Researcher: Which surface of the target does this antibody cover? The target is a Barstar (barnase inhibitor) domain-containing protein from Flavobacteriia, and I have these sequences, numbered by simple count along each chain.
Target: MHELKPHSGWESRYRATEDPRCPFYLEQGAPEMGYHRMYDFVIHPEWDSVGCETLFVKQLFADYEQGYVVLELIGEWNDAIHNDVMEVKRRFADPLLVQGIDKFLLIADNLLNFHAGESDYYAEWAEETEGGWVVMLNARDHVLQDLADARLTRYLWAGERYRFGGWRAQDPLALCQGVDQMIQRQLGF
Starting antibody, heavy-chain then light-chain: VH: EVKLVESGGGLVQPGGSLRLACATSGFKNSNGQFSWVRQPPGKALEWLGFIGTKSQGNTTEYSASVKGRFTISRDNSQSSLYLQMNTLRAEDSATYYCARYFNYNTYLKIYWGQGTLVTVSA VL: DIVMTQSPSSLAVSAGEKVTMNCKSSQSLLDEEEGLNFLAWYQQKPGQSPKLLIYWASNRASGVPDRFTGSGSGTDFALTISSVQAEDLAVYYCKQHISPVTFGGGTKLEIK

Predicted starting complex, target first:
Amino acid sequence: MHELKPHSGWESRYRATEDPRCPFYLEQGAPEMGYHRMYDFVIHPEWDSVGCETLFVKQLFADYEQGYVVLELIGEWNDAIHNDVMEVKRRFADPLLVQGIDKFLLIADNLLNFHAGESDYYAEWAEETEGGWVVMLNARDHVLQDLADARLTRYLWAGERYRFGGWRAQDPLALCQGVDQMIQRQLGF
Amino acid sequence: EVKLVESGGGLVQPGGSLRLACATSGFKNSNGQFSWVRQPPGKALEWLGFIGTKSQGNTTEYSASVKGRFTISRDNSQSSLYLQMNTLRAEDSATYYCARYFNYNTYLKIYWGQGTLVTVSA
Amino acid sequence: DIVMTQSPSSLAVSAGEKVTMNCKSSQSLLDEEEGLNFLAWYQQKPGQSPKLLIYWASNRASGVPDRFTGSGSGTDFALTISSVQAEDLAVYYCKQHISPVTFGGGTKLEIK
Repeated sequence: MHELKPHSGWESRYRATEDPRCPFYLEQGAPEMGYHRMYDFVIHPEWDSVGCETLFVKQLFADYEQGYVVLELIGEWNDAIHNDVMEVKRRFADPLLVQGIDKFLLIADNLLNFHAGESDYYAEWAEETEGGWVVMLNARDHVLQDLADARLTRYLWAGERYRFGGWRAQDPLALCQGVDQMIQRQLGF
Repeated sequence: EVKLVESGGGLVQPGGSLRLACATSGFKNSNGQFSWVRQPPGKALEWLGFIGTKSQGNTTEYSASVKGRFTISRDNSQSSLYLQMNTLRAEDSATYYCARYFNYNTYLKIYWGQGTLVTVSA
Repeated sequence: DIVMTQSPSSLAVSAGEKVTMNCKSSQSLLDEEEGLNFLAWYQQKPGQSPKLLIYWASNRASGVPDRFTGSGSGTDFALTISSVQAEDLAVYYCKQHISPVTFGGGTKLEIK
């Protein structure tokens, strides 16, 4: 039995269920009961659906003053079959862009697979951050290769330099600020 | 469409002060990193400093030539950048530019203003 | 501060010719953590604001023609224009951003 929960160590700093600006807030009418299933995996009910068949998420942190959000991913991101980037862009990114978020940190430790398709949503997302960024942290080697082969690393910051094994023990704002400083240093002006 | 427009330049006596503004338009927010660069007539570009993003704490860094005399600031309410120039000298005469960039990972787009002329003369 | 030295200070060529101009830094611009050279090239045509041509030593900025090529690493960098056109009349500046940002003195390109 493989059961993974989203990171809970930041709940003293931020709780998505108490944030009315969180895209997943409005689903809190009744407590979740039971487990989601994806292939042979049991997905803990603390994970939220983003409208995708094989990708589940949890918003771990948001700072609307500084424009940061942290989203933890689990499962398979499949643009080829399910157009998952459309669901992520429309259901998660678009509402937050309206709220002033322009720096999106995607925690990919549990992103098991990525399947590219033809989509303009990555370019649209990157452009709409207007000098912010979309970072995929801790993506697995084969996921990184698939992103690179699809030329999506033009729009998503990902790779060996975005590996932070100790991220769970860090303050979420400090983590976001560290990533931002690293990106800004590369292009310095 | 994205624009940067510098203003506030003009003729000033040595020892005087000027405040340059960089008005931004066409952005959804003004949280970006900005730099000021000047160019004396017929001479090379000179970087003056920058102001970091809000998430970086609006930190500033200055070139040695202007540190202590010039101050870069951001007005959160007006989507504007400012360069406060104090104790002006003849060698500060130049065209002053502001610049902002958008970054995609392997693409960089930089926007420059058209510049505003500062002449320091007795 | 890192001193950026450009050479030559000026040159004149005929349209269609290949030109190379050089930029030397007083210390390495190769950032070991990123594996990138923090060196950029700018073009400034008469009466205009500067325009970014090359960043990270060899990456062309959006909309920059293929005839512009950046090369080099560490302390020695070059900008090459493979077939100069009349519109390439400008002063070219290299810039580093290790800390603090500094520009080179420029290379003026004239078309005979």

Modeller: It covers a late helix, the chain end that follows it, and nearby loops. The light-chain faces a basic stretch, with Asp31, Glu33 and Glu34 all paired with target Arg185. The heavy-chain surrounds target Phe189 near the chain end, and its third loop reaches target Thr153, Arg154 and Trp157. Both the structures and the binding labels are computed, the labels from scores of the predicted interfaces; nothing here is measured.

Researcher: Round 1 puts leucine in place of light-chain Glu34, in the first loop. The glutamate forms salt bridges with target Arg161 and Arg185 and also holds Gln186. What happens without that charge?

Modeller: Predicted affinity is much higher, and the edit enters the working design. Leu34 lies against target Met182, Arg185 and Gln186, while its backbone hydrogen-bonds to Arg161. A likely reason is that an apolar side chain suits this contact better than a buried charge, with Asp31 and Glu33 still there to answer Arg185.

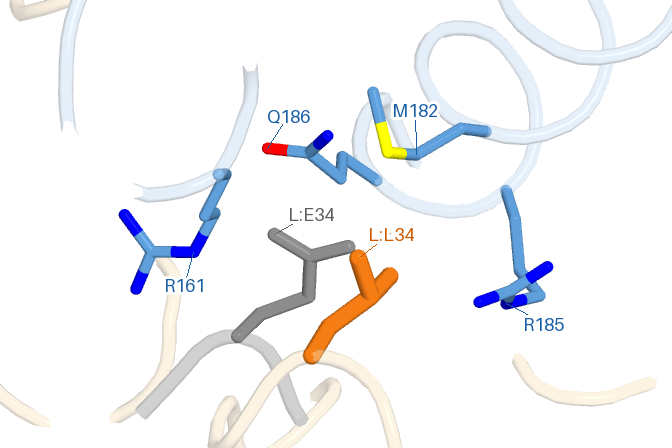
Light-chain Glu34 (gray) and the leucine replacing it (orange), beside target Arg161, Met182, Arg185 and Gln186 (blue). Each close-up shows one of several predicted models, with close polar atoms joined by dashes; some don't hold up in repeat predictions, and the text doesn't count them.

Researcher: Round 2 has two heavy-chain edits: tryptophan in place of Gln56, in the second loop, and glutamine in place of Tyr107, in the third. Gln56 only grazes target Asp180 and Gln184, and Tyr107 grazes Arg154.

Modeller: Predicted affinity is about unchanged, so the working design stays. Trp56 covers target Gln181, Gln184 and Phe189, but Gln107 has no steady contact. Heavy-chain Asn29 and Arg100 also lose hydrogen bonds to the backbone of target Glu130. Perhaps the gains and losses cancel.

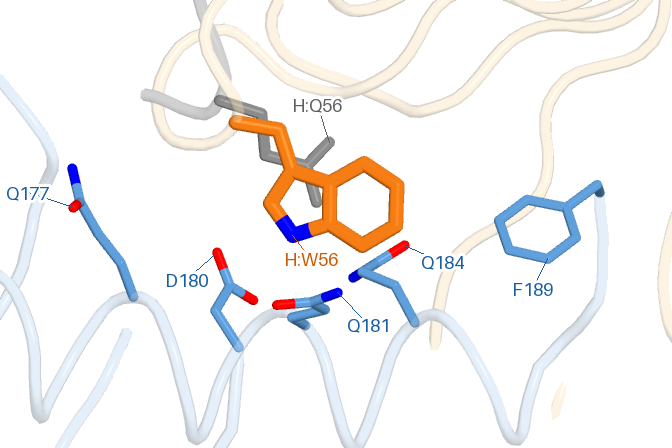
Tryptophan in place of heavy-chain Gln56, with the old binder laid onto the new pose, near target Gln181, Gln184 and Phe189.

Researcher: Round 3 is threonine in place of heavy-chain Ile110, at the far end of the third loop. The isoleucine rests against target Phe189. Does a smaller, more polar residue serve?

Modeller: Here predicted affinity is much lower, and the edit is dropped. The model no longer settles on a trustworthy placement, so there are no new contacts to read. Threonine probably gives Phe189 too little apolar surface.

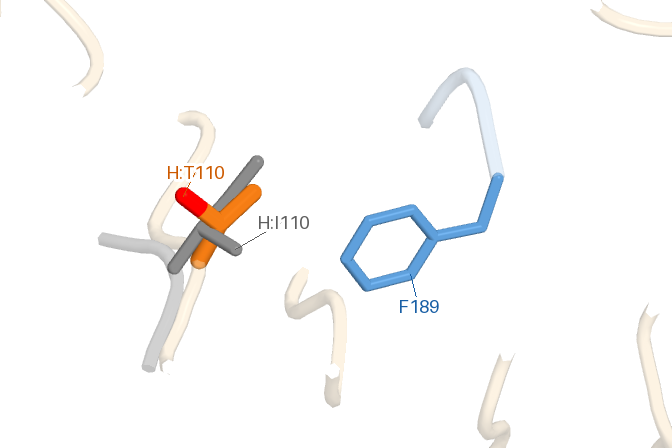
Threonine in place of heavy-chain Ile110, laid onto the earlier design's pose, near target Phe189.

Researcher: Round 4 pairs lysine in place of heavy-chain Arg100 with tryptophan in place of heavy-chain Tyr107. Arg100 hydrogen-bonds to the backbone of target Glu130; Tyr107 grazes Arg154.

Modeller: There is next to no change in predicted affinity, and neither edit is kept. Trp107 lies over target Arg154 and Tyr155, but Lys100 keeps only a faint touch on Glu130. The broader aromatic contact may simply offset the weaker hold there.

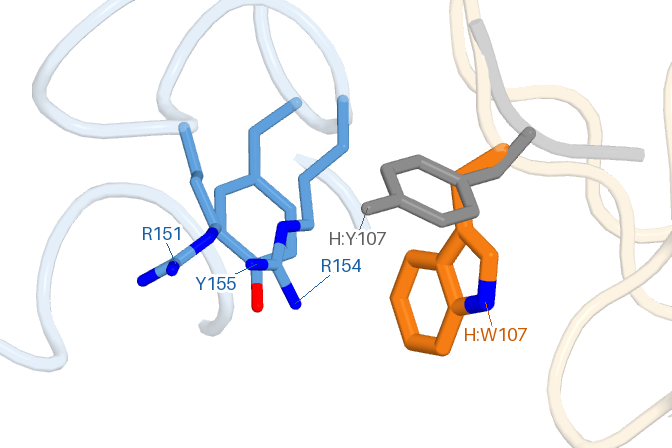
Tryptophan in place of heavy-chain Tyr107, near target Arg151, Arg154 and Tyr155.

Researcher: Round 5 is tyrosine in place of heavy-chain Phe50, in the second loop. The phenylalanine makes slight contact with target Phe189. What does one added hydroxyl do?

Modeller: Predicted affinity stays about level, so Phe50 remains. Tyr50 sits more firmly against Phe189, yet Asn29 and Arg100 lose their hydrogen bonds to Glu130 and heavy-chain Tyr104 leaves target Ala126. Both residues are aromatic, which may be why so little changes.

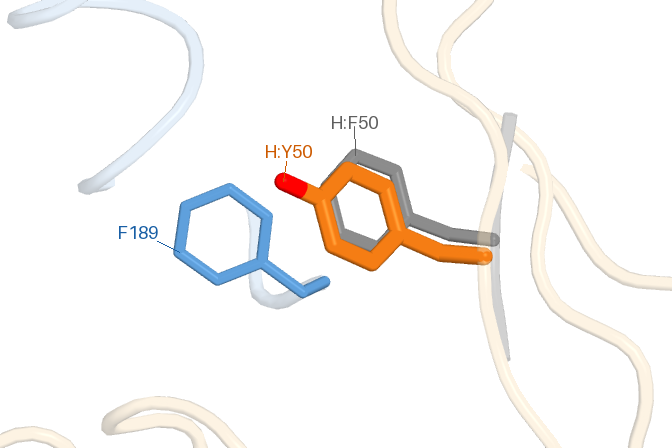
Tyrosine in place of heavy-chain Phe50, with the old binder laid onto the new pose, near target Phe189.

Researcher: Round 6 is glycine in place of heavy-chain Asn105, in the middle of the third loop. The asparagine lies against target Thr153, Leu156 and Trp157, all of which a glycine would give up.

Modeller: Even so, predicted affinity is higher, and Gly105 joins the working design. Its backbone hydrogen-bonds to Trp157. Nearby, heavy-chain Phe102 meets target Glu130 and Gly131, and Asn103 bonds to the backbone of Gly132. Having no side chain probably lets the loop sit closer.

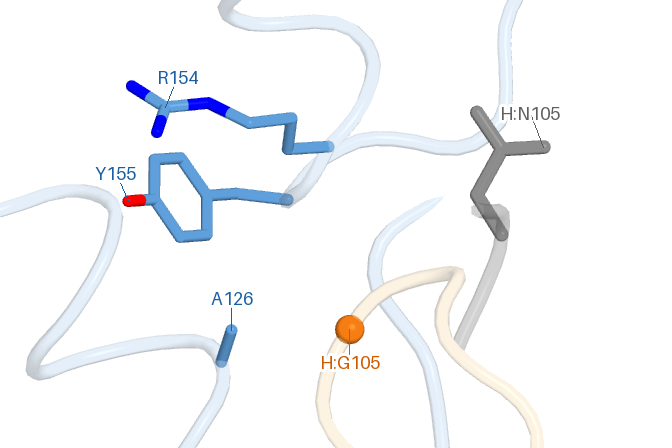
Glycine in place of heavy-chain Asn105, with the old binder laid onto the new pose, near target Ala126, Arg154 and Tyr155.

Researcher: Round 7 moves to the light-chain's third loop, with tryptophan in place of Lys95. The lysine has only a light touch on target Phe189, so an aromatic might do more.

Modeller: It doesn't: predicted affinity is much lower, and Lys95 stays. Again the model finds no placement it trusts. The likeliest problem is bulk, with too little room for an indole.

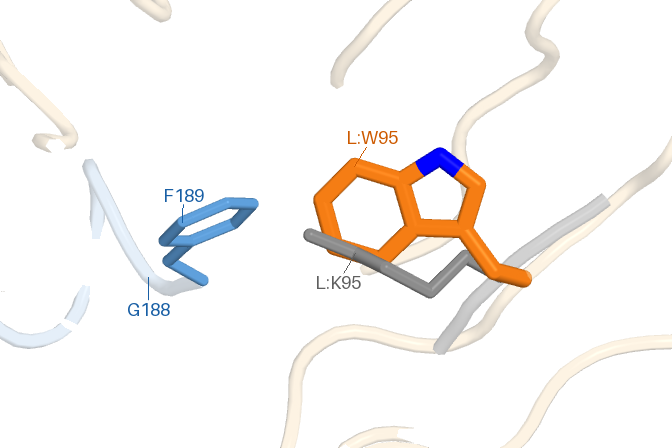
Tryptophan in place of light-chain Lys95, laid onto the earlier design's pose, near target Gly188 and Phe189.

Researcher: Round 8 combines two heavy-chain edits, valine in place of Gly105 and alanine in place of Ile110. Gly105 has its backbone hydrogen bond to target Trp157; Ile110 currently has no steady target contact.

Modeller: Predicted affinity is much lower, and both are dropped. The whole pose shifts. Val105 reaches target Ala126, Ala110 touches nothing steadily, and heavy-chain Thr106 loses its hydrogen bonds to Thr153 and Arg154. A side chain at 105 may push the loop away, but the pair can't be separated.

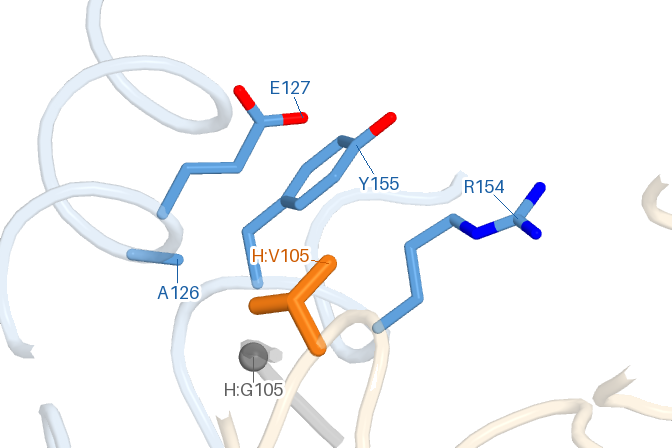
Valine in place of heavy-chain Gly105, near target Ala126, Glu127, Arg154 and Tyr155.

Researcher: Round 9 brings valine in place of heavy-chain Tyr101, in the third loop, and valine in place of light-chain Leu29, in the first. Tyr101 lies against target Gly188 and Phe189, while Leu29 has no steady contact.

Modeller: Predicted affinity is higher, and both valines are carried forward. Val101 rests on target Leu187 and Phe189. Heavy-chain Val37 and Trp47 now reach Phe189 too, and light-chain Lys95 bonds to its backbone. Perhaps the smaller residue at 101 lets Phe189 settle among apolar neighbors, though Val29's share is unknown.

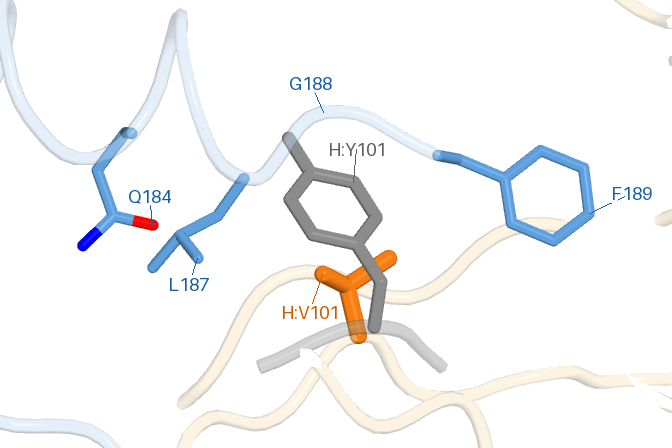
Valine in place of heavy-chain Tyr101, near target Gln184, Leu187, Gly188 and Phe189.

Researcher: Round 10 tries threonine in place of heavy-chain Val101 and proline in place of heavy-chain Gly105. Val101 covers target Leu187 and Phe189; Gly105 holds Trp157 through its backbone.

Modeller: That leaves predicted affinity much lower, and the working design stands. Pro105 touches target residues 153 through 157, but its backbone bond to Trp157 is gone, as is Thr106's side-chain bond to Thr153. Thr101 only brushes the chain end. Proline has no backbone NH and is rigid, which may hurt here, but threonine could share the blame.

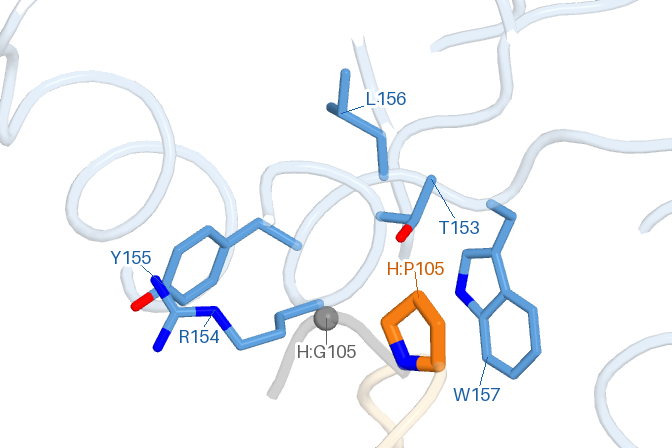
Proline in place of heavy-chain Gly105, with the old binder laid onto the new pose, near target Thr153, Arg154, Tyr155, Leu156 and Trp157.

Researcher: Round 11 edits the light-chain's first loop twice: isoleucine in place of Gly35 and phenylalanine in place of Leu36. Gly35 skims target Arg161, and Leu36 lies against Arg161 and Gln186.

Modeller: Predicted affinity is lower, so neither is kept. The listed contacts are the same before and after, and don't explain the drop. Added bulk straining the loop is one possibility.

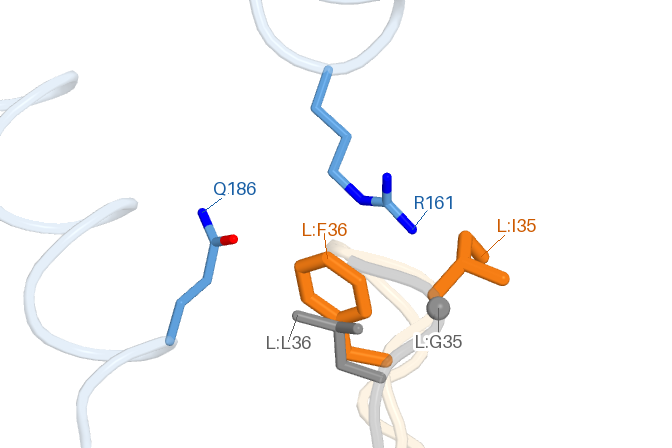
Isoleucine in place of light-chain Gly35 and phenylalanine in place of light-chain Leu36, near target Arg161 and Gln186.

Researcher: Round 12 is aspartate in place of heavy-chain Thr106. The threonine hydrogen-bonds to the backbone of target Thr153 and Arg154 and lies against Arg154, Leu156 and Trp157. Could a negative charge gain from the arginine?

Modeller: No such salt bridge appears, and predicted affinity is lower. Thr106 stays. Asp106 keeps only a backbone-to-backbone hydrogen bond, now with Thr153, and Gly105 loses its bond to Trp157. The charge probably fits poorly where threonine offers both a hydroxyl and a methyl.

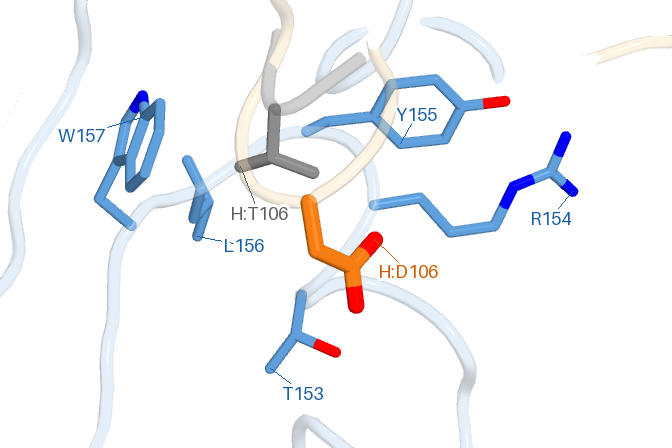
Aspartate in place of heavy-chain Thr106, near target Thr153, Arg154, Tyr155, Leu156 and Trp157.

Researcher: Round 13 is tryptophan in place of light-chain Phe38, in the first loop. The phenylalanine lies against target Arg185 and Gln186.

Modeller: Predicted affinity is lower, and Phe38 is retained. Trp38 meets the same two residues, so the contacts don't account for the loss; its larger size may be the cause.

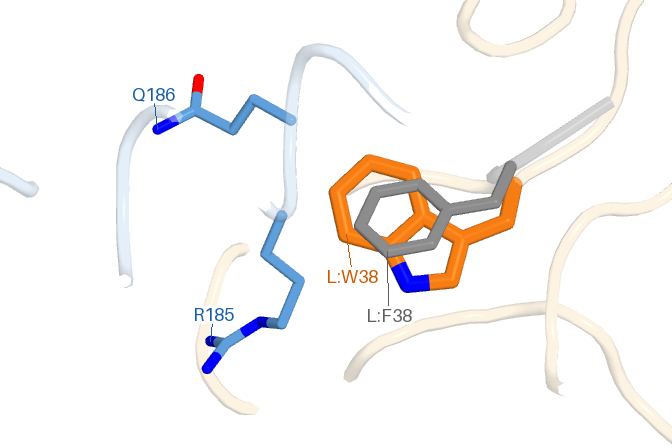
Tryptophan in place of light-chain Phe38, near target Arg185 and Gln186.

Researcher: Round 14 is arginine in place of heavy-chain Phe102, in the third loop. The phenylalanine rests on target Glu130 and Gly131, so a positive charge sounds natural.

Modeller: Predicted affinity barely moves, and the edit isn't taken up. Arg102 stays against Glu130 and bonds to its backbone, but no salt bridge is seen. One polar contact seems to stand in for an apolar one.

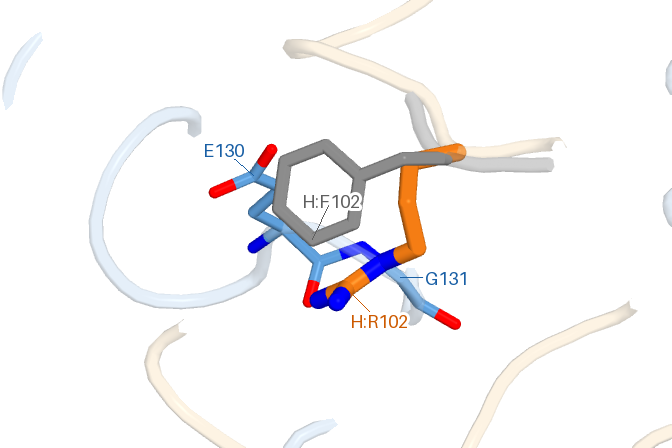
Arginine in place of heavy-chain Phe102, near target Glu130 and Gly131.

Researcher: Round 15 returns to that position with glycine in place of heavy-chain Phe102, removing the side chain that meets Glu130 and Gly131.

Modeller: Once more predicted affinity is about the same, and Phe102 stays. Gly102 has just a faint contact with target Leu187. The side chain here probably contributes little.

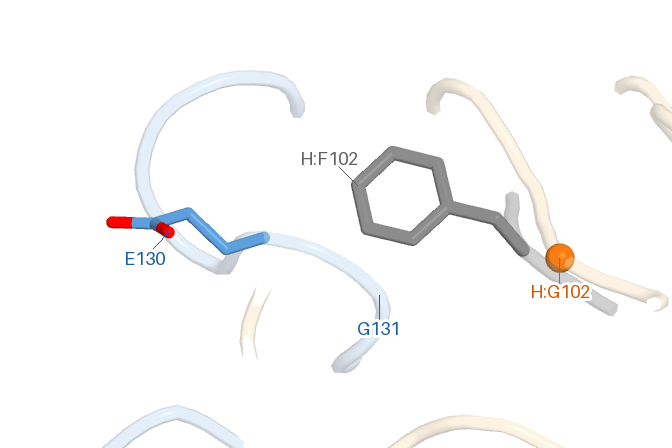
Glycine in place of heavy-chain Phe102, near target Glu130 and Gly131.

Researcher: Round 16 puts isoleucine in place of heavy-chain Tyr104 and valine in place of heavy-chain Tyr107. Tyr104 grazes target Arg154, and Tyr107 lies against it.

Modeller: Predicted affinity is higher, and both edits enter the working design. Ile104 settles on target Ala126 and Glu127, Val107 only skims Arg154, and heavy-chain Arg100 gains a salt bridge with Glu130. An apolar residue beside Ala126 is a plausible help, but the edits aren't tested apart.

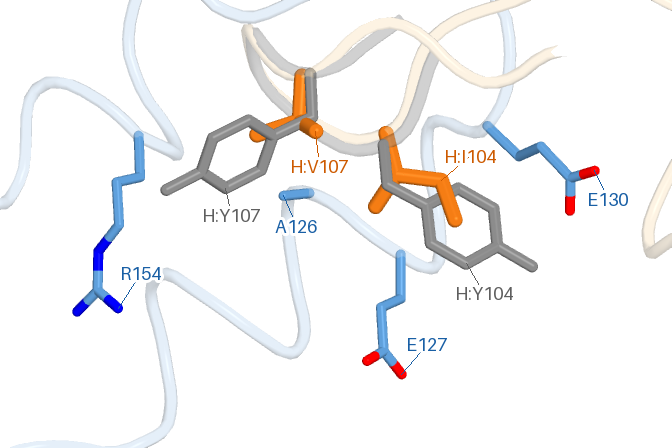
Isoleucine in place of heavy-chain Tyr104 and valine in place of heavy-chain Tyr107, near target Ala126, Glu127, Glu130 and Arg154.

Researcher: Round 17 is arginine in place of heavy-chain Gly105, whose backbone bonds to target Trp157. Target Glu127 is close by.

Modeller: Arg105 does form a salt bridge with Glu127, and yet predicted affinity is much lower. The edit is dropped. Arg100 loses its salt bridge with Glu130, and Ile104 leaves Ala126 and Glu127. The long side chain probably displaces more than it gains.

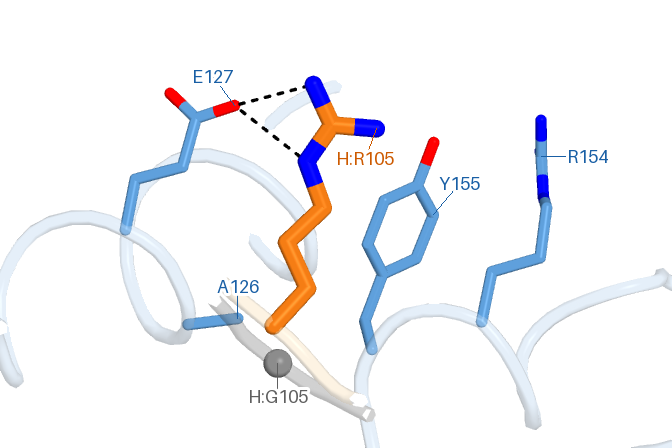
Arginine in place of heavy-chain Gly105, near target Ala126, Glu127, Arg154 and Tyr155.

Researcher: Which design is best overall, then?

Modeller: The one from round 16, with predicted affinity much higher than the start. It carries light-chain Leu34 and Val29, and heavy-chain Val101, Ile104, Gly105 and Val107.
Final antibody, heavy-chain then light-chain: VH: EVKLVESGGGLVQPGGSLRLACATSGFKNSNGQFSWVRQPPGKALEWLGFIGTKSQGNTTEYSASVKGRFTISRDNSQSSLYLQMNTLRAEDSATYYCARVFNIGTVLKIYWGQGTLVTVSA VL: DIVMTQSPSSLAVSAGEKVTMNCKSSQSVLDEELGLNFLAWYQQKPGQSPKLLIYWASNRASGVPDRFTGSGSGTDFALTISSVQAEDLAVYYCKQHISPVTFGGGTKLEIK

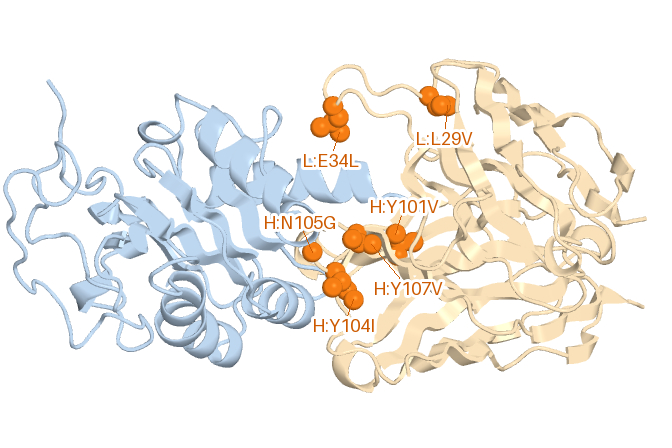
The whole final complex, with the target in pale blue, the antibody in pale orange, and the side chains that differ from the start as orange spheres.

Researcher: What does this target want from a binder?

Modeller: The predictions favor an apolar pocket around target Phe189. Heavy-chain Ile110 matters there, since threonine alone costs much. Valine at heavy-chain 101 looks good, though it is only tested alongside other edits. Light-chain Lys95 should not become tryptophan.

Against the basic helix, they favor leucine at light-chain 34, with Asp31 and Glu33 kept for Arg185. Phe38 is better left alone, and so are Gly35 and Leu36, which are only changed together.

In the heavy-chain's third loop, position 105 wants glycine: asparagine is weaker and arginine much worse, while valine and proline fail in company with other edits. Thr106 should keep its small hydroxyl side chain rather than a negative charge. Ile104 with Val107 is favored as a pair. Heavy-chain Phe102 and Phe50 tolerate the changes tried, so they offer freedom more than gain.

The broader caution is that a new contact, even a salt bridge, is no gain if it disturbs the loop around it. Whether any of these antibodies really binds remains unknown.